# A nanobody against a bacterial KTSC domain-containing protein

Target sequence: MQRRHTDVYVSRSERYAIGIEEVGGSFYVSFPVSNSLCDYEEFYTITAAQFAAFRANPAAALPFVNACRRHEHDDLLVYPPGSQRGIPS

Starting nanobody (VHH): EVQLVESGGGVVQPGGSLRLSCAASGFTLSDNIMYWYRQAAGIERELIAYIDFEDFKFYVDSVKGRFTISRDNSENTMYLQMNSLRAEDTGLYYCARYDLANSDKPILSKDDLHWGQGTLVTVSS

Predicted complex (target, then binder):
Amino acid sequence: MQRRHTDVYVSRSERYAIGIEEVGGSFYVSFPVSNSLCDYEEFYTITAAQFAAFRANPAAALPFVNACRRHEHDDLLVYPPGSQRGIPS
Amino acid sequence: EVQLVESGGGVVQPGGSLRLSCAASGFTLSDNIMYWYRQAAGIERELIAYIDFEDFKFYVDSVKGRFTISRDNSENTMYLQMNSLRAEDTGLYYCARYDLANSDKPILSKDDLHWGQGTLVTVSS
């Protein structure tokens, strides 16, 4: 596995995670998505300010996470979506 | 001028201990996110630990329980205490920083970090 993403916080009830990308030292938010073929995760790069704020108060991350789920932050995707982009699960 | 100078590396037998230092100048350590990385021969640098301005600490699984990151704000120095060293811990150890003045910008790659020159740790029997 060549991905080096390590979760610092996982919300099981809201189904998202916050963590660190270990190669570049960047911070992320991720959540699972599904299509008819497979389940995978979308990862979004966040700022150091967002990471600190979300780590201190995870509920503050929900508006951003939900905006990502609505495809409002596709410019922050670590891995661009393919032709069969999954739906948030 | 901003500088990070690592020291404390050396040759140690398996099971031994070392303490690395990262002396910072030109900036205040407590206003930054600070990292320790290591690089084995032929491998990309890998994150091993970090500490932020609120003293939140993170360790990768391979060093958790053996390594301890800390800082002394009065000395403007970060430390890495490495215990129970193994051969796979051999490598060049770097400290790095991300300036919180840029906290509203994403870190996009390791080139967005400010790096020291590294200190060599060799674990061999």
């Amino acid at each position: 596995m060549q991905r080096r993403h390590t979760d610092v916080y996982v919300s099981r009830s809201e189904r998202y995670a916050i963590g660190i990308e270990e190669v570049g030292g960047s911070f992320y938010v991720s959540f699972p998505v599904s299509n008819s073929l497979c389940d995978y995760e979308e990862f979004y790069t966040i700022t150091a300010a967002q990471f600190a704020a979300f780590r201190a108060n995870p509920a503050a991350a929900l508006p951003f996470v939900n905006a990502c789920r609505r495809h409002e932050h596709d410019d922050l995707l670590v891995y661009p979506p393919g032709s069969q982009r999954g739906i948030p699960s | 001028e901003v500088q990070l100078v690592e020291s404390g590396g050396g040759v140690v037998q398996p099971g031994g201990s070392l303490r690395l230092s990262c002396a910072a100048s030109g900036f205040t350590l407590s206003d930054n996110i600070m990292y320790w990385y290591r690089q084995a021969a032929g491998i990309e640098r890998e994150l091993i630990a970090y500490i932020d301005f609120e003293d939140f600490k993170f360790y990768v699984d391979s060093v958790k329980g053996r390594f301890t990151i800390s800082r002394d704000n009065s000395e403007n120095t970060m430390y890495l205490q490495m215990n129970s060293l193994r051969a796979e811990d051999t490598g060049l150890y770097y400290c790095a920083r991300y300036d919180l003045a840029n906290s509203d910008k994403p870190i996009l790659s390791k080139d967005d970090l400010h790096w020291g020159q590294g200190t060599l740790v060799t674990v061999s029997s």

The site on the KTSC domain-containing protein spans strands bearing Val8, Ile20 and Phe27, a loop from Glu22 to Gly24, and a helix bearing Ala48, Phe51 and Arg55. Numbering is sequential along each chain and follows no antibody scheme.

All structures and outcomes here are computed predictions, not assay results. Each step swaps nanobody residues in the template, the best design so far.

## Step 1: Phe53Ile and Pro106Trp

Phe53 in CDR2 grazes target Ala52, while Pro106 in CDR3 skims target Thr45, Ile46 and Thr47. The variant ranks far lower and is dropped. It has no reliable pose; losing proline's rigidity may unsettle CDR3, but neither swap is tested alone.

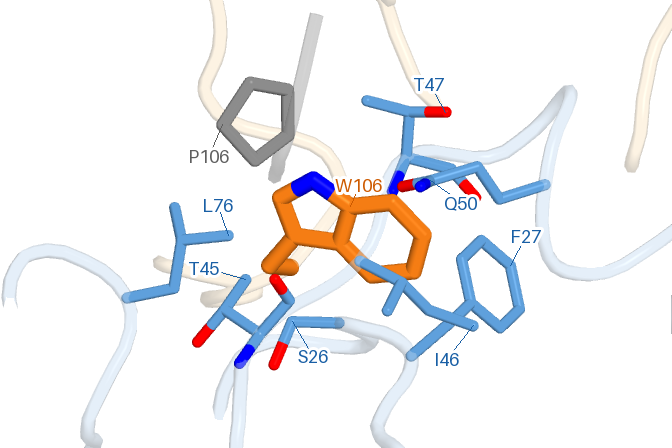
Pro106Trp laid onto the template's pose, with the old side chain gray, the new one orange and target residues, including Thr45, Ile46 and Thr47, blue. In every panel, a dashed line is a polar contact in that particular model; some don't hold up in repeat predictions, and the text doesn't count them.

## Step 2: Ser103Asp and Lys105Arg

In CDR3, Ser103 hydrogen-bonds through its backbone to target Thr47, Ala48 and Ala49, and Lys105 brushes the first two. Predicted affinity is essentially unchanged, so the template stays. Asp103 still bonds to the backbone of target Ala48 and Ala49, and Arg105 remains peripheral, suggesting an even trade of contacts.

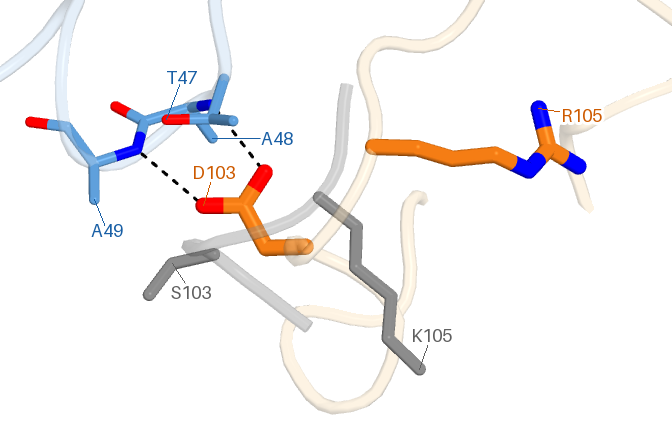
Ser103Asp and Lys105Arg beside target Thr47, Ala48 and Ala49.

## Step 3: Asp104Ile and Leu113His

Both CDR3 residues make only glancing contact, Asp104 with target Thr47 and Ala49, Leu113 with target Gly24. The swaps are expected to reduce affinity greatly and are discarded. No dependable complex emerges, which such faint original contacts do not explain.

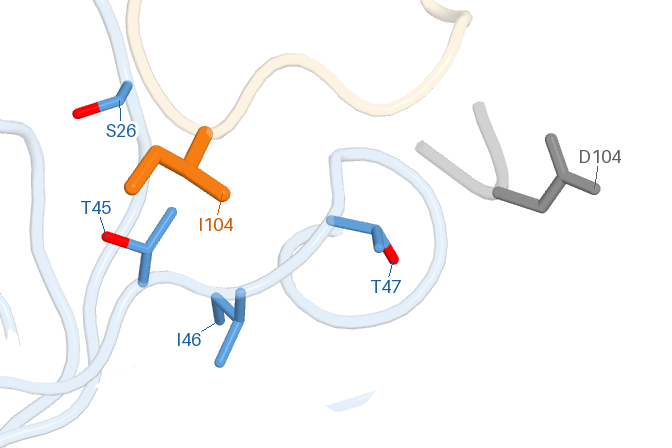
Asp104Ile laid onto the template's pose near target Thr45, Ile46 and Thr47.

## Step 4: Phe53Met and Pro106Thr

Phe53 again starts at the edge of target Ala52, and Pro106 alongside target Thr45 to Thr47. This pair ranks far lower, leaving the template in place. The binding mode is uncertain. Threonine is much smaller than tryptophan, so bulk at position 106 seems unlikely to explain both this result and step 1.

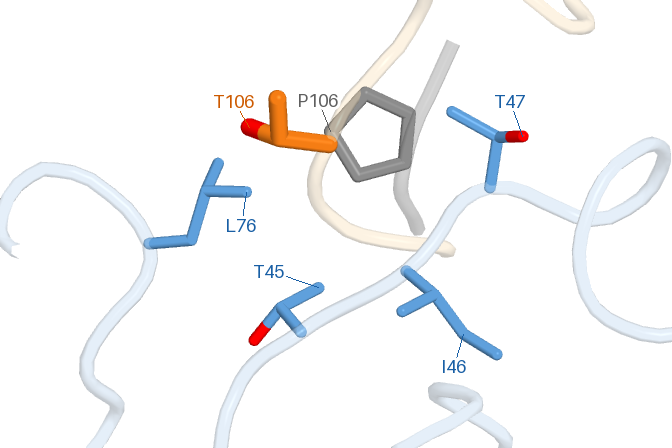
Pro106Thr near target Thr45, Ile46, Thr47 and Leu76.

## Step 5: Glu54Asp and Ser109Gly

Glu54 in CDR2 forms a salt bridge with target Arg55, and Ser109 in CDR3 grazes target Gly24. The pair is expected to enhance affinity and enters the template. Both contacts persist, and nanobody Asp52 now also rests against Arg55. The shorter acid may seat the arginine better, or glycine may relax CDR3; their shares cannot be separated.

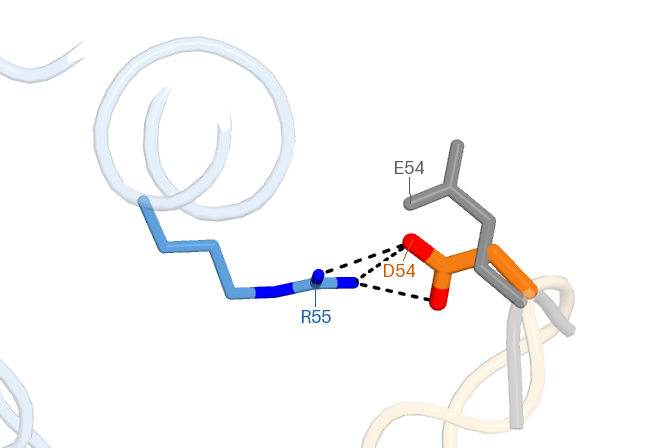
Glu54Asp beside target Arg55.

## Step 6: Ile107Val and Gly109Ile

Ile107 in CDR3 lies across target Gly25, Ser26 and Phe27, while Gly109 just reaches target Gly24. The design ranks far lower and is set aside. No pose is trustworthy. Valine may leave a gap, or isoleucine may crowd a position that previously held small residues.

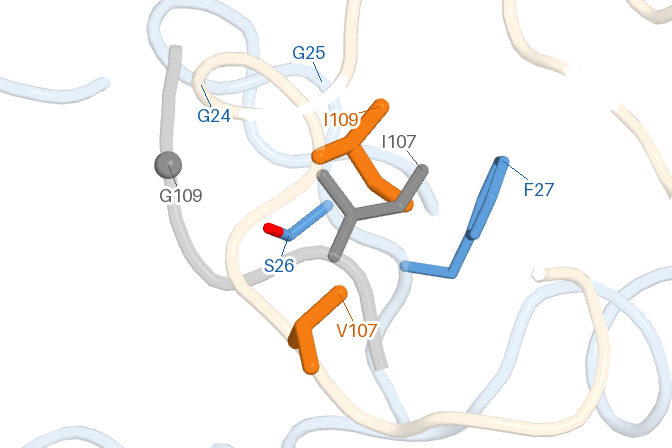
Ile107Val and Gly109Ile along target Gly24 to Phe27.

## Step 7: Tyr98Trp and Ser103Ala

Tyr98 in CDR3 lightly touches target Ala48, and the backbone of Ser103 bonds to target Thr47, Ala48 and Ala49. The variant ranks higher and becomes the template. Trp98 stays marginal and Ala103 keeps those bonds, which need no side-chain hydroxyl. The contacts alone do not explain the gain.

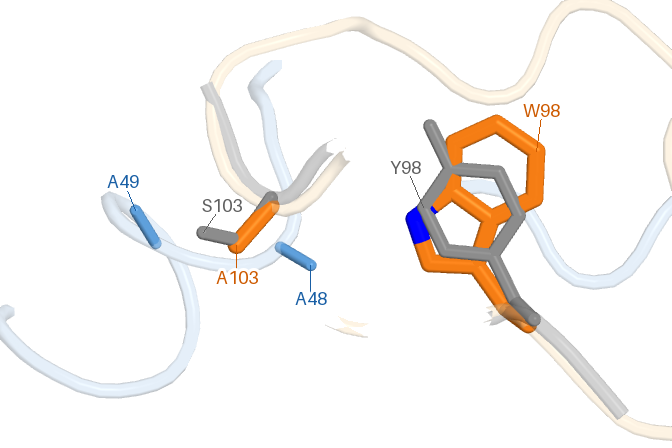
Tyr98Trp and Ser103Ala near target Ala48 and Ala49.

## Step 8: Asp54Asn and Phe58Ser

In CDR2, Asp54 pairs with target Arg55, and Phe58 covers target Thr6, Val8 and Ile20. Reduced affinity is expected, and neither swap is kept. Asn54 loses the salt bridge, and Ser58 scarcely reaches the strand. Lost charge and lost nonpolar burial could both contribute.

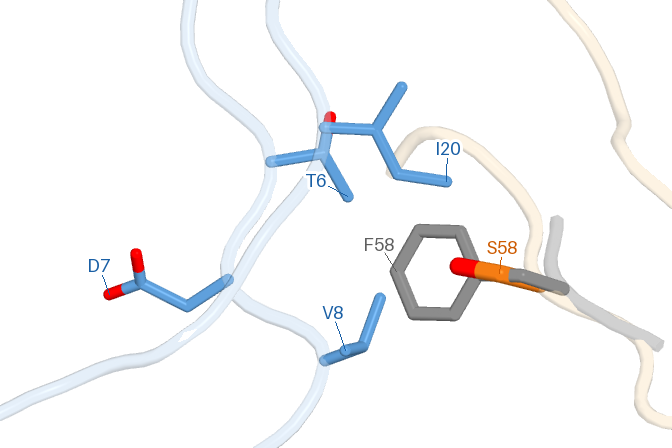
Phe58Ser over target Thr6, Val8 and Ile20.

## Step 9: Tyr50Asp

Tyr50 in CDR2 nestles against target Ile20, Phe27 and Phe51. This single swap ranks far lower and is rejected. The nanobody can no longer be placed with confidence, probably because a short, charged side chain is costly to bury and cannot cover this hydrophobic patch as a ring does.

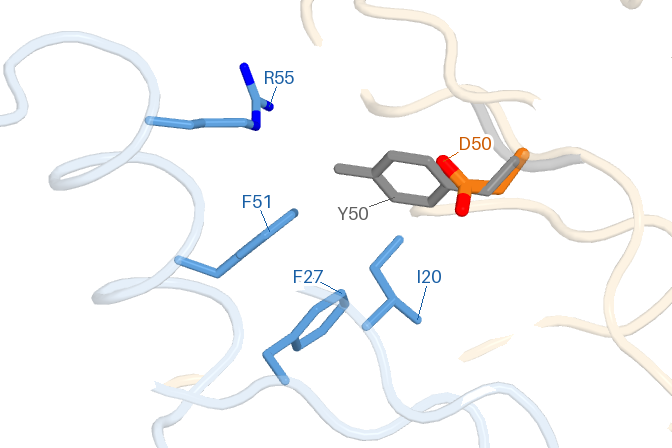
Tyr50Asp laid onto the template's pose near target Ile20, Phe27 and Phe51.

## Step 10: Phe56Asp and Leu113Asn

Phe56 in CDR2 leans on target Val8 and Arg55, while Leu113 brushes target Gly24. A large reduction in affinity is predicted, so the template stands. No convincing pose remains. An acid near arginine may be a poor substitute for aromatic packing, though the swap at 113 could also be responsible.

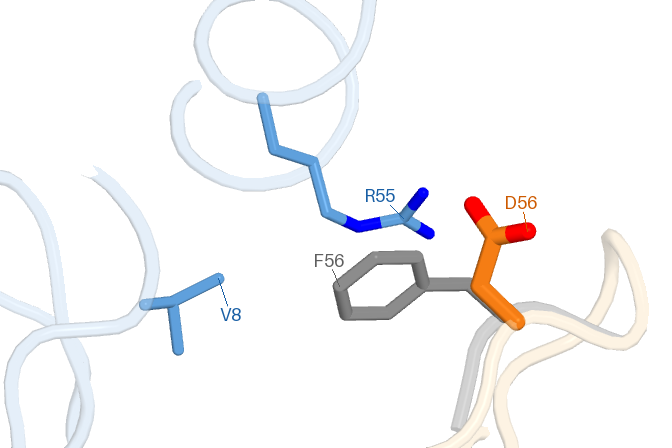
Phe56Asp laid onto the template's pose beside target Val8 and Arg55.

## Step 11: Ala103Ser and Ile107Pro

Ala103 holds the start of the target helix, and Ile107 covers target Gly25 to Phe27. Ranking far lower, the variant is dropped. Its placement is unresolved. Proline restricts the backbone and lacks an amide hydrogen, so it may distort CDR3 against the target strand.

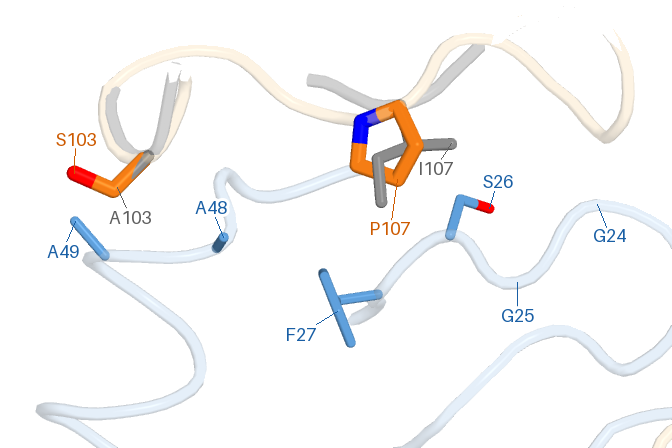
Ile107Pro and Ala103Ser with target Gly24 to Phe27, Ala48 and Ala49.

## Step 12: Ala103Ser

Ala103 sits against target Ala49, with backbone bonds to target Thr47, Ala48 and Ala49. Restoring serine alone is expected to reduce affinity, so alanine stays. The bond to Thr47 disappears, as does one from nanobody Tyr37 to target Val23. Alanine thus helps in this template, perhaps by subtly adjusting how the loop sits.

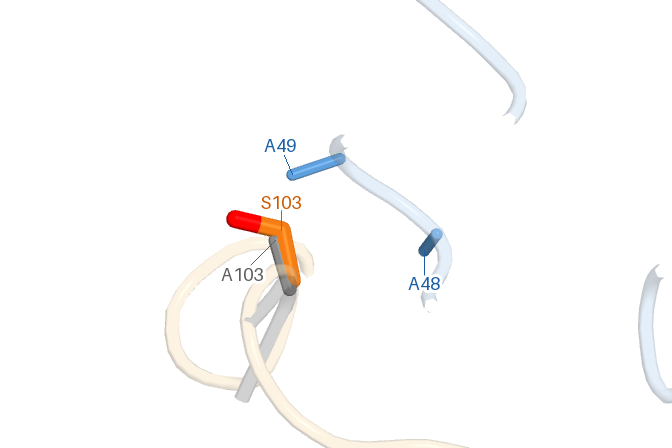
Ala103Ser beside target Ala48 and Ala49.

## Step 13: Asp52Asn and Ala103Ser

Asp52 in CDR2 lies against target Arg55 in a salt bridge, and Ala103 meets the start of the target helix. Together the swaps rank far lower and are discarded. No reliable complex is found. Serine alone costs less, which suggests that the charge at 52 matters.

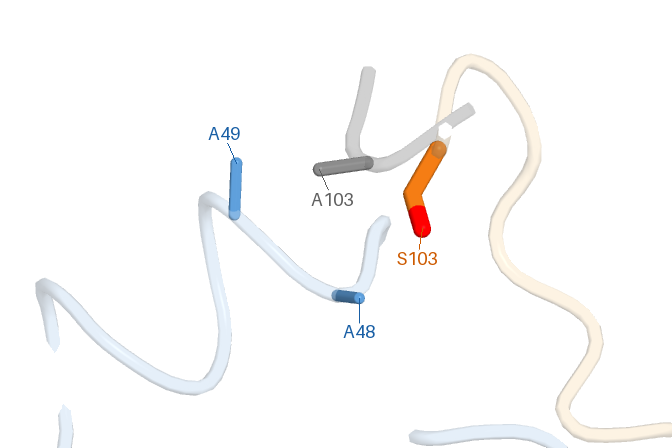
Ala103Ser near target Ala48 and Ala49.

## Step 14: Tyr35Gly and Ala103Phe

Tyr35 in CDR1 rests on target Gly25 and bonds to its backbone, while Ala103 abuts target Ala49. Predicted affinity falls sharply, and the template is retained. The pose is undetermined. Glycine removes both ring and hydroxyl, and phenylalanine may crowd the helix; either could suffice.

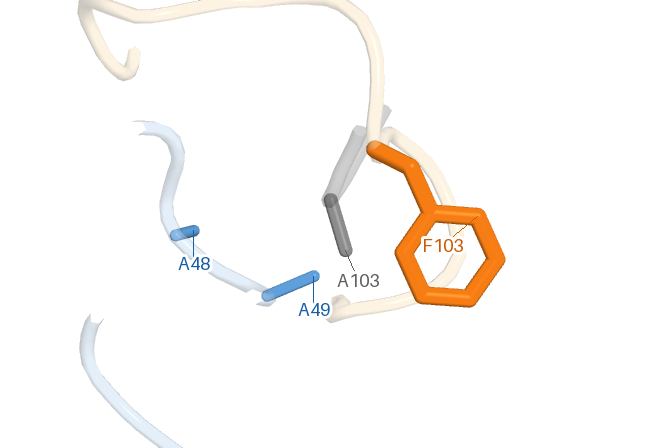
Ala103Phe beside target Ala48 and Ala49.

## Step 15: Tyr50Phe and Phe53Val

Tyr50 contacts target Ile20, Phe27 and Phe51, whereas Phe53 skims target Ala52 and Arg55. The variant ranks about level and is not adopted. Phe50 keeps the same partners, and Val53 makes no lasting contact. Together with step 9, this suggests that the ring at 50 matters more than its hydroxyl.

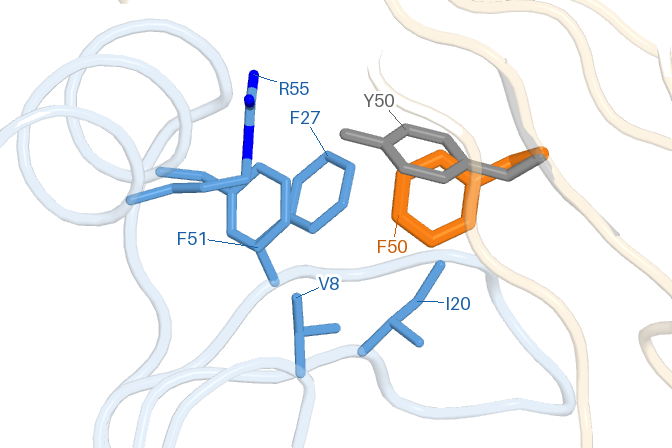
Tyr50Phe among target Ile20, Phe27 and Phe51.

## Step 16: Ile33Phe

Ile33 in CDR1 lies against target Phe27. The swap is expected to enhance affinity and is carried forward. Phe33 meets target Ala48 instead, and nanobody Phe53 settles onto target Ala52, although nanobody Asp52 packs less against target Arg55. The larger ring probably improves coverage of the helix's small alanines.

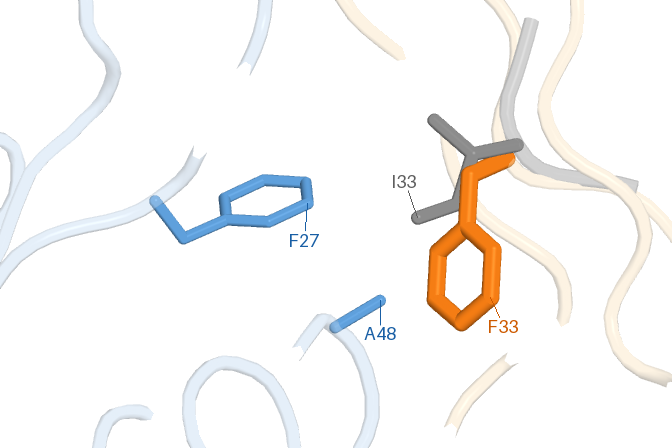
Ile33Phe with target Phe27 and Ala48.

## Step 17: Ile107Leu and Leu113Val

Ile107 spans target Gly25 to Phe27, and Leu113 grazes target Gly24 and Gly25. The pair ranks far lower, and the template holds. No credible pose results. Both swaps preserve hydrophobicity, so side-chain shape probably matters at one or both positions.

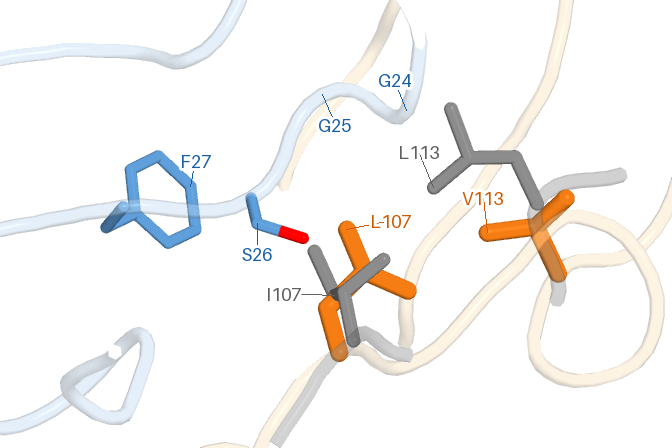
Ile107Leu and Leu113Val along target Gly24 to Phe27.

## The resulting design

The best design, from step 16, carries Ile33Phe, Glu54Asp, Tyr98Trp, Ser103Ala and Ser109Gly. It ranks far higher than the start, and its interface is predicted with confidence.

Final sequence: EVQLVESGGGVVQPGGSLRLSCAASGFTLSDNFMYWYRQAAGIERELIAYIDFDDFKFYVDSVKGRFTISRDNSENTMYLQMNSLRAEDTGLYYCARWDLANADKPILGKDDLHWGQGTLVTVSS

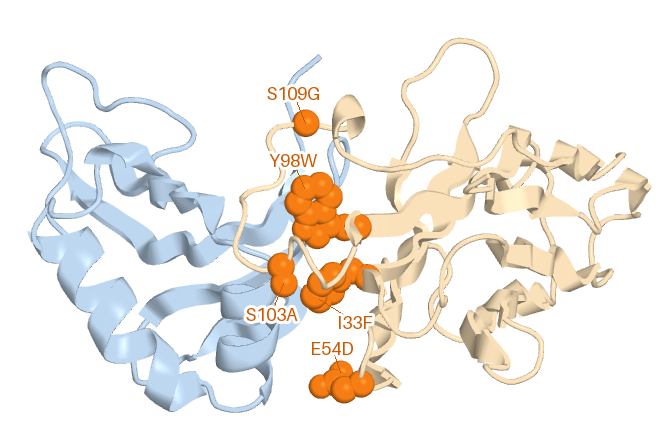
The final complex, with the target pale blue, the nanobody pale orange and side chains that differ from the start as orange spheres.

## What this target wants from a binder

The predictions favor aromatic rings at nanobody positions 50, 56 and 58, covering the hydrophobic surface around target Val8, Ile20, Phe27 and Phe51. Beside them, acids at 52 and 54 pair with target Arg55. Along the target helix, phenylalanine is preferred to isoleucine at 33, and alanine to serine at 103, where the backbone does the hydrogen bonding. Nanobody Tyr35, Tyr37 and Leu47 bond to the backbone around the target's Glu22 loop, while Ile107 covers the adjoining strand.

The predictions argue against trading the central rings for small polar residues or neutralizing the acids. They also counsel caution at nanobody Pro106, Ile107 and Leu113: every variant altering one ranks far lower, though always with a second swap that may share the blame.